The target is a bacterial DUF116 domain-containing protein, or possibly one domain of it: MLFSSFKKDTKEGLQRTIIRLNNGLVLREGHRTKKILLLLPHCLQIDKCDIRITHNIYNCKRCGRCEIKDLINIADEYNLNLSIATGGTLARKIVMEVRPDAIVAVACERDLSSGIVDIYPMPVIGIPNERPYGPCFNTQVDLKRVNEAILSLCKDVI

The binder is a nanobody, numbered sequentially rather than by an antibody scheme, and it starts as: QVQLVESGGGSVQAGGSLRLSCAASGSISSIIAMGWYRQAPGKQRELVAAIYDDGRLKYADFVKGRFTISRDNAKNTVYLQMNSLKPEDTAVYYCKAAIEGDDVYYLIKRYWGQGTQVTVSS

The site includes a helical stretch of the target carrying R16, R20, L27 and R28, another carrying R145, E148 and A149, and the tail D156, V157 and I158. Every structure and binding outcome here is computed, not measured. Each round changes the baseline, the best design so far.

## Round 1: Y52W

Problem: The binder's Y52, in CDR2, hydrogen-bonds to the target's D156 and rests against D156, V157 and I158. Could Y52W boost predicted binding?

Solution: No, predicted binding stays level, and the baseline stands. Tryptophan keeps only the I158 contact. Elsewhere the binder's S30 and K96 lose hydrogen bonds while its Y106 gains contacts with the target's R20 and G24, so gains may offset losses.

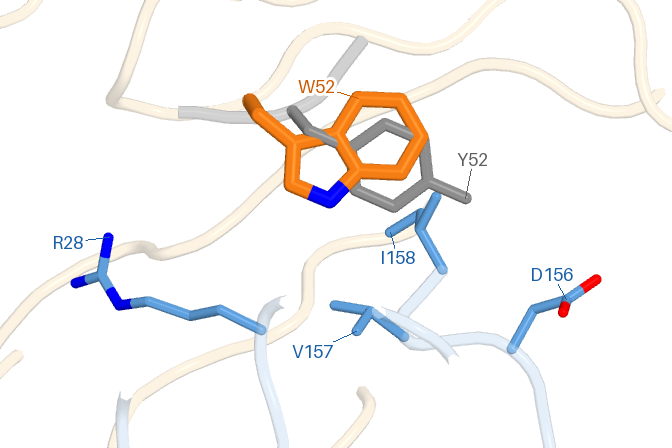
Y52W near the target's R28 and D156 to I158, with the old side chain gray, the new one orange and target residues blue. In every panel, a dashed line is a polar contact in that particular model; the text follows the consensus of the predictions, so the two can differ.

## Round 2: I108L

Problem: The binder's I108, in CDR3, lies against the target's L27 and V157. Suppose I108L were present. Would the modelled binder be poorer?

Solution: No, it is predicted to be better, and I108L joins the baseline. Leucine keeps V157 but loses L27 in this model, while the binder's Y106 gains the target's R145. Leucine is equally hydrophobic but branches farther from the backbone, which may let the loop settle more comfortably.

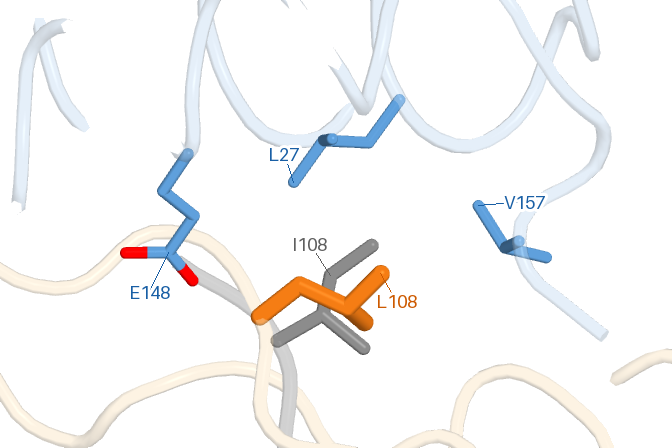
I108L beside the target's L27, E148 and V157.

## Round 3: R110V

Problem: The binder's R110, in CDR3, hydrogen-bonds to the backbone of the target's V157. Compare R110V with the baseline: which is predicted to bind more tightly?

Solution: The baseline, by far, so it stays. The variant has no reliable modelled placement. Valine's side chain cannot donate a hydrogen bond, so it probably loses a hold on the tail.

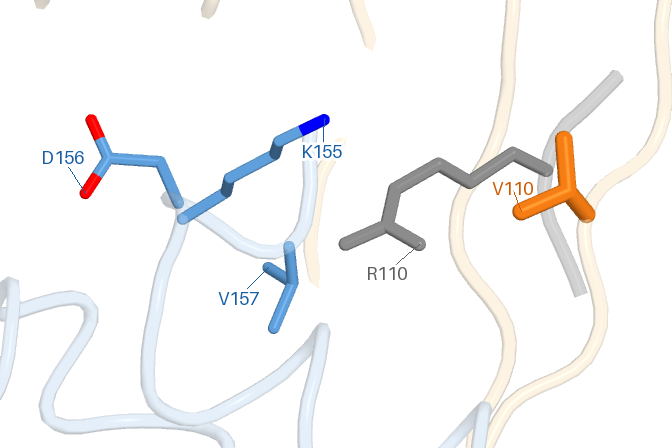
R110V near the target's K155, D156 and V157.

## Round 4: R110F

Problem: The binder's R110 still bonds to the target's V157 backbone. What would you expect from R110F?

Solution: Expect much weaker binding; the change is dropped. Again no convincing complex emerges. Phenylalanine offers more bulk than valine, but both lack arginine's charge and hydrogen-bond donors, suggesting that size alone is not enough.

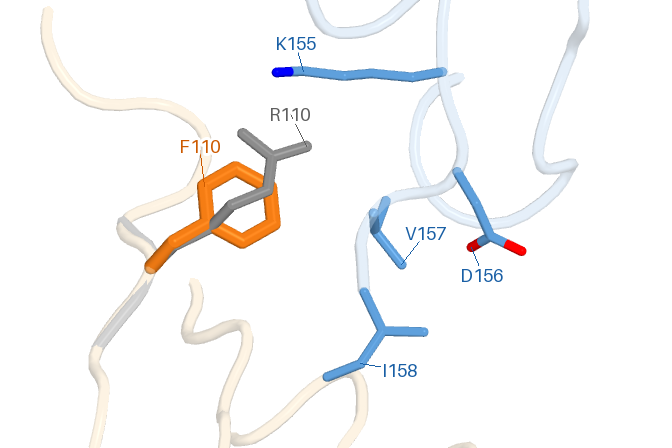
R110F laid onto the earlier design's pose, near the target's K155 to I158.

## Round 5: Y106H

Problem: The binder's Y106, in CDR3, leans on the target's R145. Does the Y106H variant lose predicted affinity?

Solution: No, it gains predicted affinity and becomes the baseline. Histidine makes no lasting target contact. The binder's I32 picks up the target's L27, while its Y52 loses V157. These contacts do not clearly explain the gain.

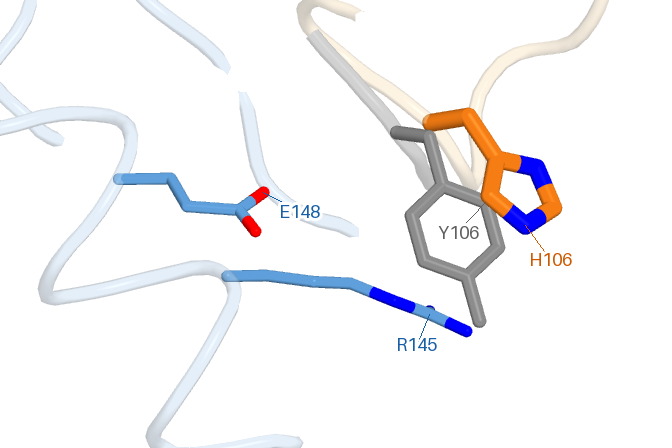
Y106H near the target's R145 and E148.

## Round 6: G35D+K96D+D102L

Problem: The binder's G35, in CDR1, grazes the target's I158. In CDR3, K96 lies against I158 and hydrogen-bonds to its backbone, while D102 brushes the target's R20. Sort G35D+K96D+D102L into a predicted bin: stronger, weaker or no change.

Solution: Weaker by far in the prediction, with no trustworthy pose, so none is kept. I158 ends the modelled chain, and two new acids may repel its terminal carboxylate while removing lysine's bond. No single change can be blamed, however.

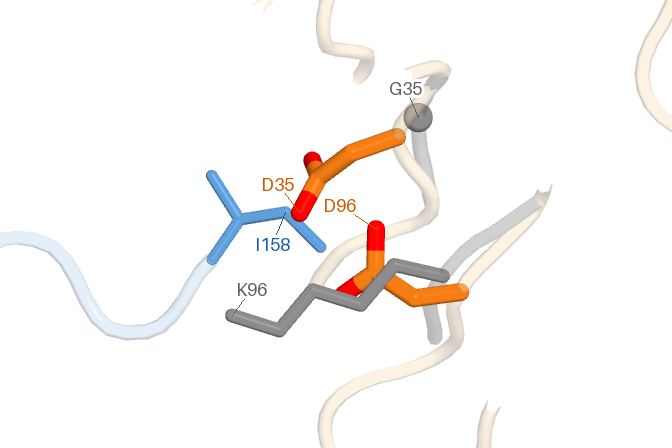
G35D and K96D laid onto the earlier design's pose, beside the target's I158.

## Round 7: S29R

Problem: The binder's S29, in CDR1, has no consistent target contact. Could S29R boost predicted binding?

Solution: No, binding likely stays level, and the baseline is unchanged. Arginine reaches the target's R20, but this brings two positive charges together, perhaps cancelling the benefit of the contact.

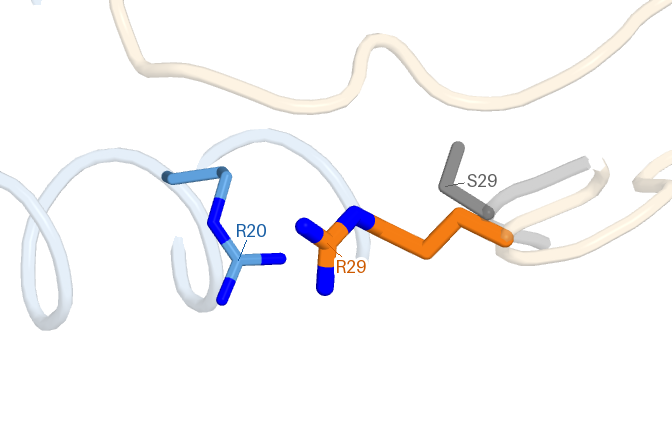
S29R beside the target's R20.

## Round 8: S29R+M34L+Y52H

Problem: In the binder, S29 has no regular partner, M34 in CDR1 skims the target's I158, and Y52 touches D156 and I158, hydrogen-bonding to the former. Suppose S29R+M34L+Y52H were present. Would the modelled binder be poorer?

Solution: No, it is predicted to be better, and all three enter the baseline. H52 keeps the D156 bond with a smaller ring, L34 still skims I158, and R29 now just brushes the target's R28. The binder's I31 backbone replaces S30 in bonding to R28. S29R alone was neutral, but the other changes are never separated, so credit belongs to the set.

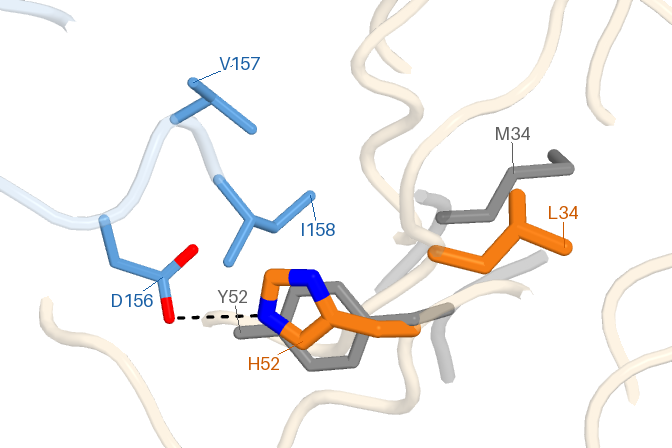
Y52H and M34L near the target's D156, V157 and I158.

## Round 9: E100W

Problem: The binder's E100, in CDR3, sits against the target's G24 and forms a salt bridge with its R28. Compare E100W with the baseline: which is predicted to bind more tightly?

Solution: The baseline, by a wide margin, and it stays. The variant cannot be placed with confidence. Tryptophan removes a negative charge from an arginine-rich surface, and its bulk may crowd the helix.

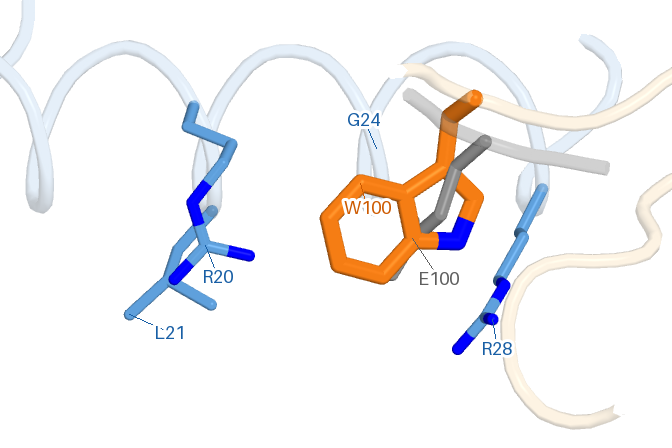
E100W near the target's R20, L21, G24 and R28.

## Round 10: Y105R

Problem: The binder's Y105, in CDR3, now hydrogen-bonds to the target's R16 and, through its backbone, to R145. What would you expect from Y105R?

Solution: Expect far weaker binding; tyrosine remains. No dependable pose appears. A positive side chain near two target arginines plausibly meets repulsion that neutral tyrosine avoids.

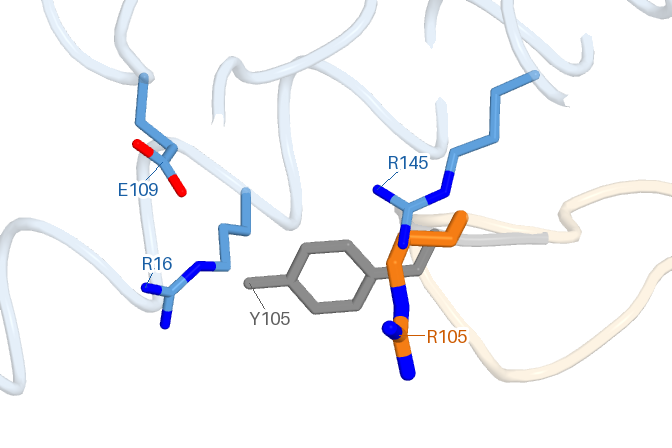
Y105R laid onto the earlier design's pose, near the target's R16, E109 and R145.

## Round 11: G101E

Problem: The binder's G101, in CDR3, only grazes the target's R20. Does the G101E variant lose predicted affinity?

Solution: Yes, much predicted affinity is lost, and glycine stays. The binding arrangement becomes uncertain. An acid might seem suited to R20, but glycine permits backbone angles that other residues resist, and the loop may need them.

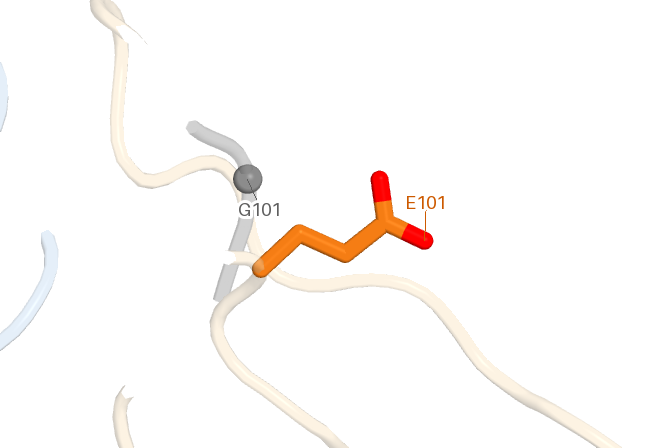
G101E laid onto the earlier design's pose, with no target residue close enough to draw.

## Round 12: D103Q

Problem: The binder's D103, in CDR3, makes only glancing contact with the target's R20. Sort D103Q into a predicted bin: stronger, weaker or no change.

Solution: Much weaker in the prediction, so it is set aside. No credible pose remains. Glutamine is longer and uncharged, so it may forfeit attraction to nearby arginines or disturb the loop.

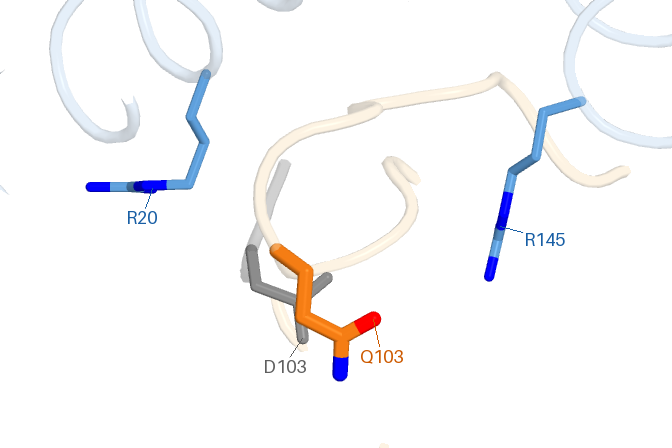
D103Q near the target's R20 and R145.

## Round 13: L108N

Problem: In the current baseline, the binder's L108 touches both L27 and V157 of the target. Could L108N boost predicted binding?

Solution: No, it likely reduces binding sharply, and leucine stays. The model finds no secure placement. Asparagine is similar in shape but polar, probably a poor match for the hydrophobic patch that both isoleucine and leucine can occupy.

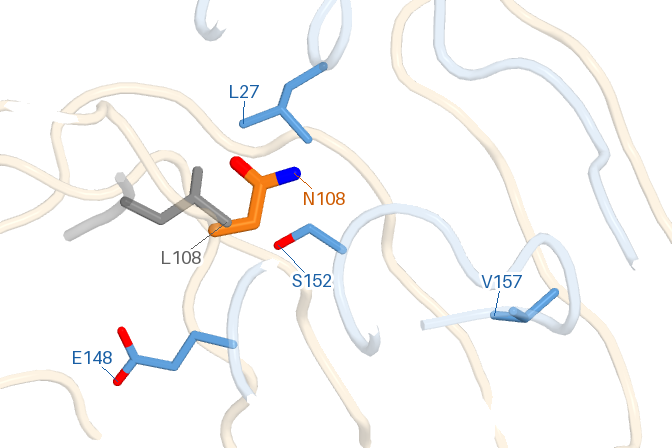
L108N among the target's L27, E148, S152 and V157.

## Round 14: D103N

Problem: The binder's D103 still sits at the fringe of the target's R20. Suppose D103N were present. Would the modelled binder be poorer?

Solution: Yes, far poorer by prediction, and aspartate is retained. The pose is again unreliable. Asparagine nearly matches aspartate's size, so together with D103Q this points to the carboxylate, whether it attracts the target or shapes the loop.

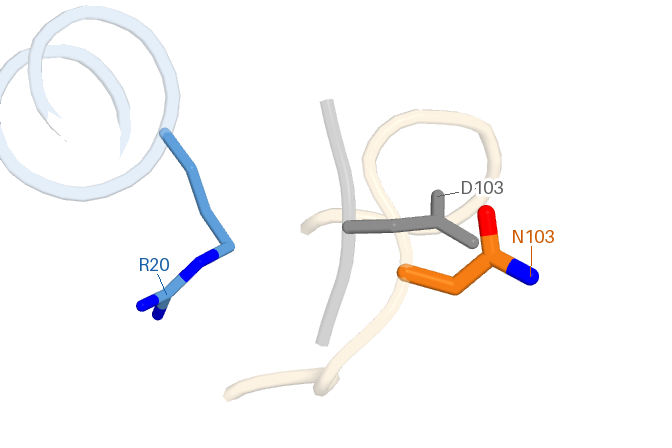
D103N laid onto the earlier design's pose, near the target's R20.

## Round 15: I31H

Problem: The binder's I31, in CDR1, hydrogen-bonds through its backbone to the target's R28. Compare I31H with the baseline: which is predicted to bind more tightly?

Solution: The baseline, by a long way, so it stands. The variant yields no firm pose. Histidine has the same backbone groups, so the contact alone does not explain this; isoleucine may help hold CDR1 in shape.

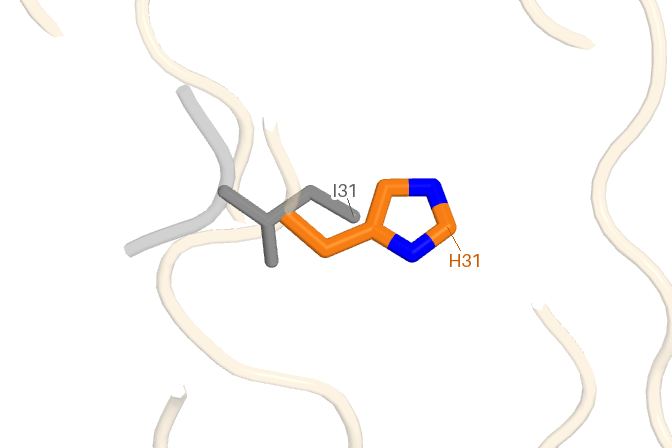
I31H, with no target residue close enough to draw.

## Round 16: R29L

Problem: The binder's R29 lightly brushes the target's R28. What would you expect from R29L?

Solution: Expect roughly unchanged binding; R29 stays. Leucine makes the same marginal contact. With S29R also neutral on its own, this position appears tolerant.

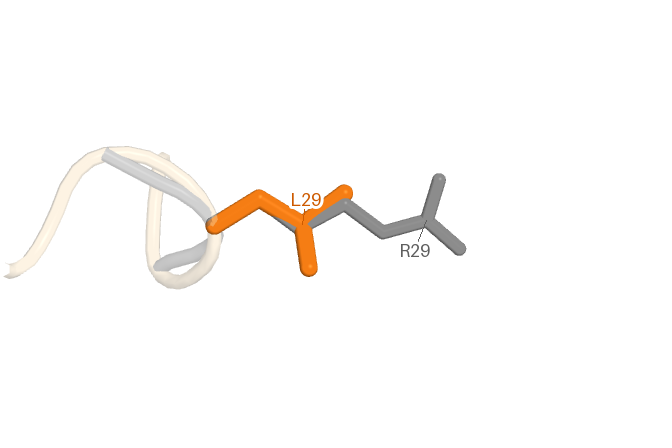
R29L, with no target residue near enough to show.

## What the target wants

The best design comes from round 8 and carries S29R+M34L+Y52H+Y106H+I108L. It is predicted to bind far better than the start, with moderate confidence in its interface.

Its sequence is: QVQLVESGGGSVQAGGSLRLSCAASGSIRSIIALGWYRQAPGKQRELVAAIHDDGRLKYADFVKGRFTISRDNAKNTVYLQMNSLKPEDTAVYYCKAAIEGDDVYHLLKRYWGQGTQVTVSS

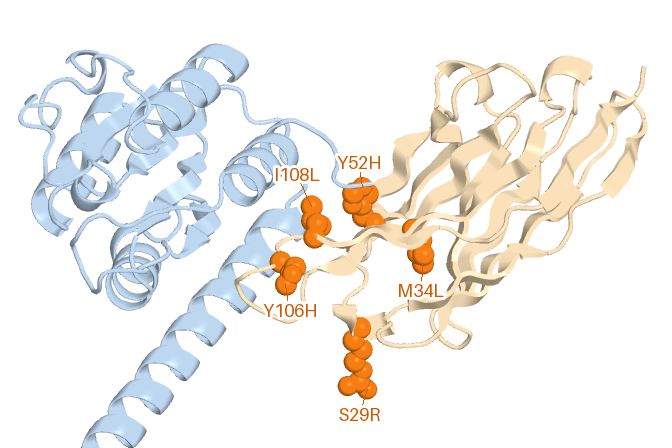
The whole final complex, with the target pale blue, the binder pale orange and side chains that differ from the start as orange spheres.

The predictions favor hydrogen-bond donors around the target's tail. The binder's R110 bonds to the V157 backbone, Y37 and K96 to the I158 backbone, and H52 to D156, which also forms a salt bridge with the binder's K58. Nonpolar replacements at binder position 110 are disfavored.

Facing the target's arginines, they favor the binder's acidic E100 and D103 and its neutral Y105. The binder's D53 also pairs with R28, though it was never varied. Removing the tested acids or adding a positive charge at 105 is predicted to be costly.

Against the target's L27 and V157, they favor a hydrophobic residue at binder position 108, with leucine the best tried. The binder's V104 and L107 add untested nonpolar contacts nearby. Finally, the predictions prefer histidine to tyrosine at binder position 106, allow variety at 29, and favor keeping I31 and G101, whose side-chain contacts give little hint of their apparent importance.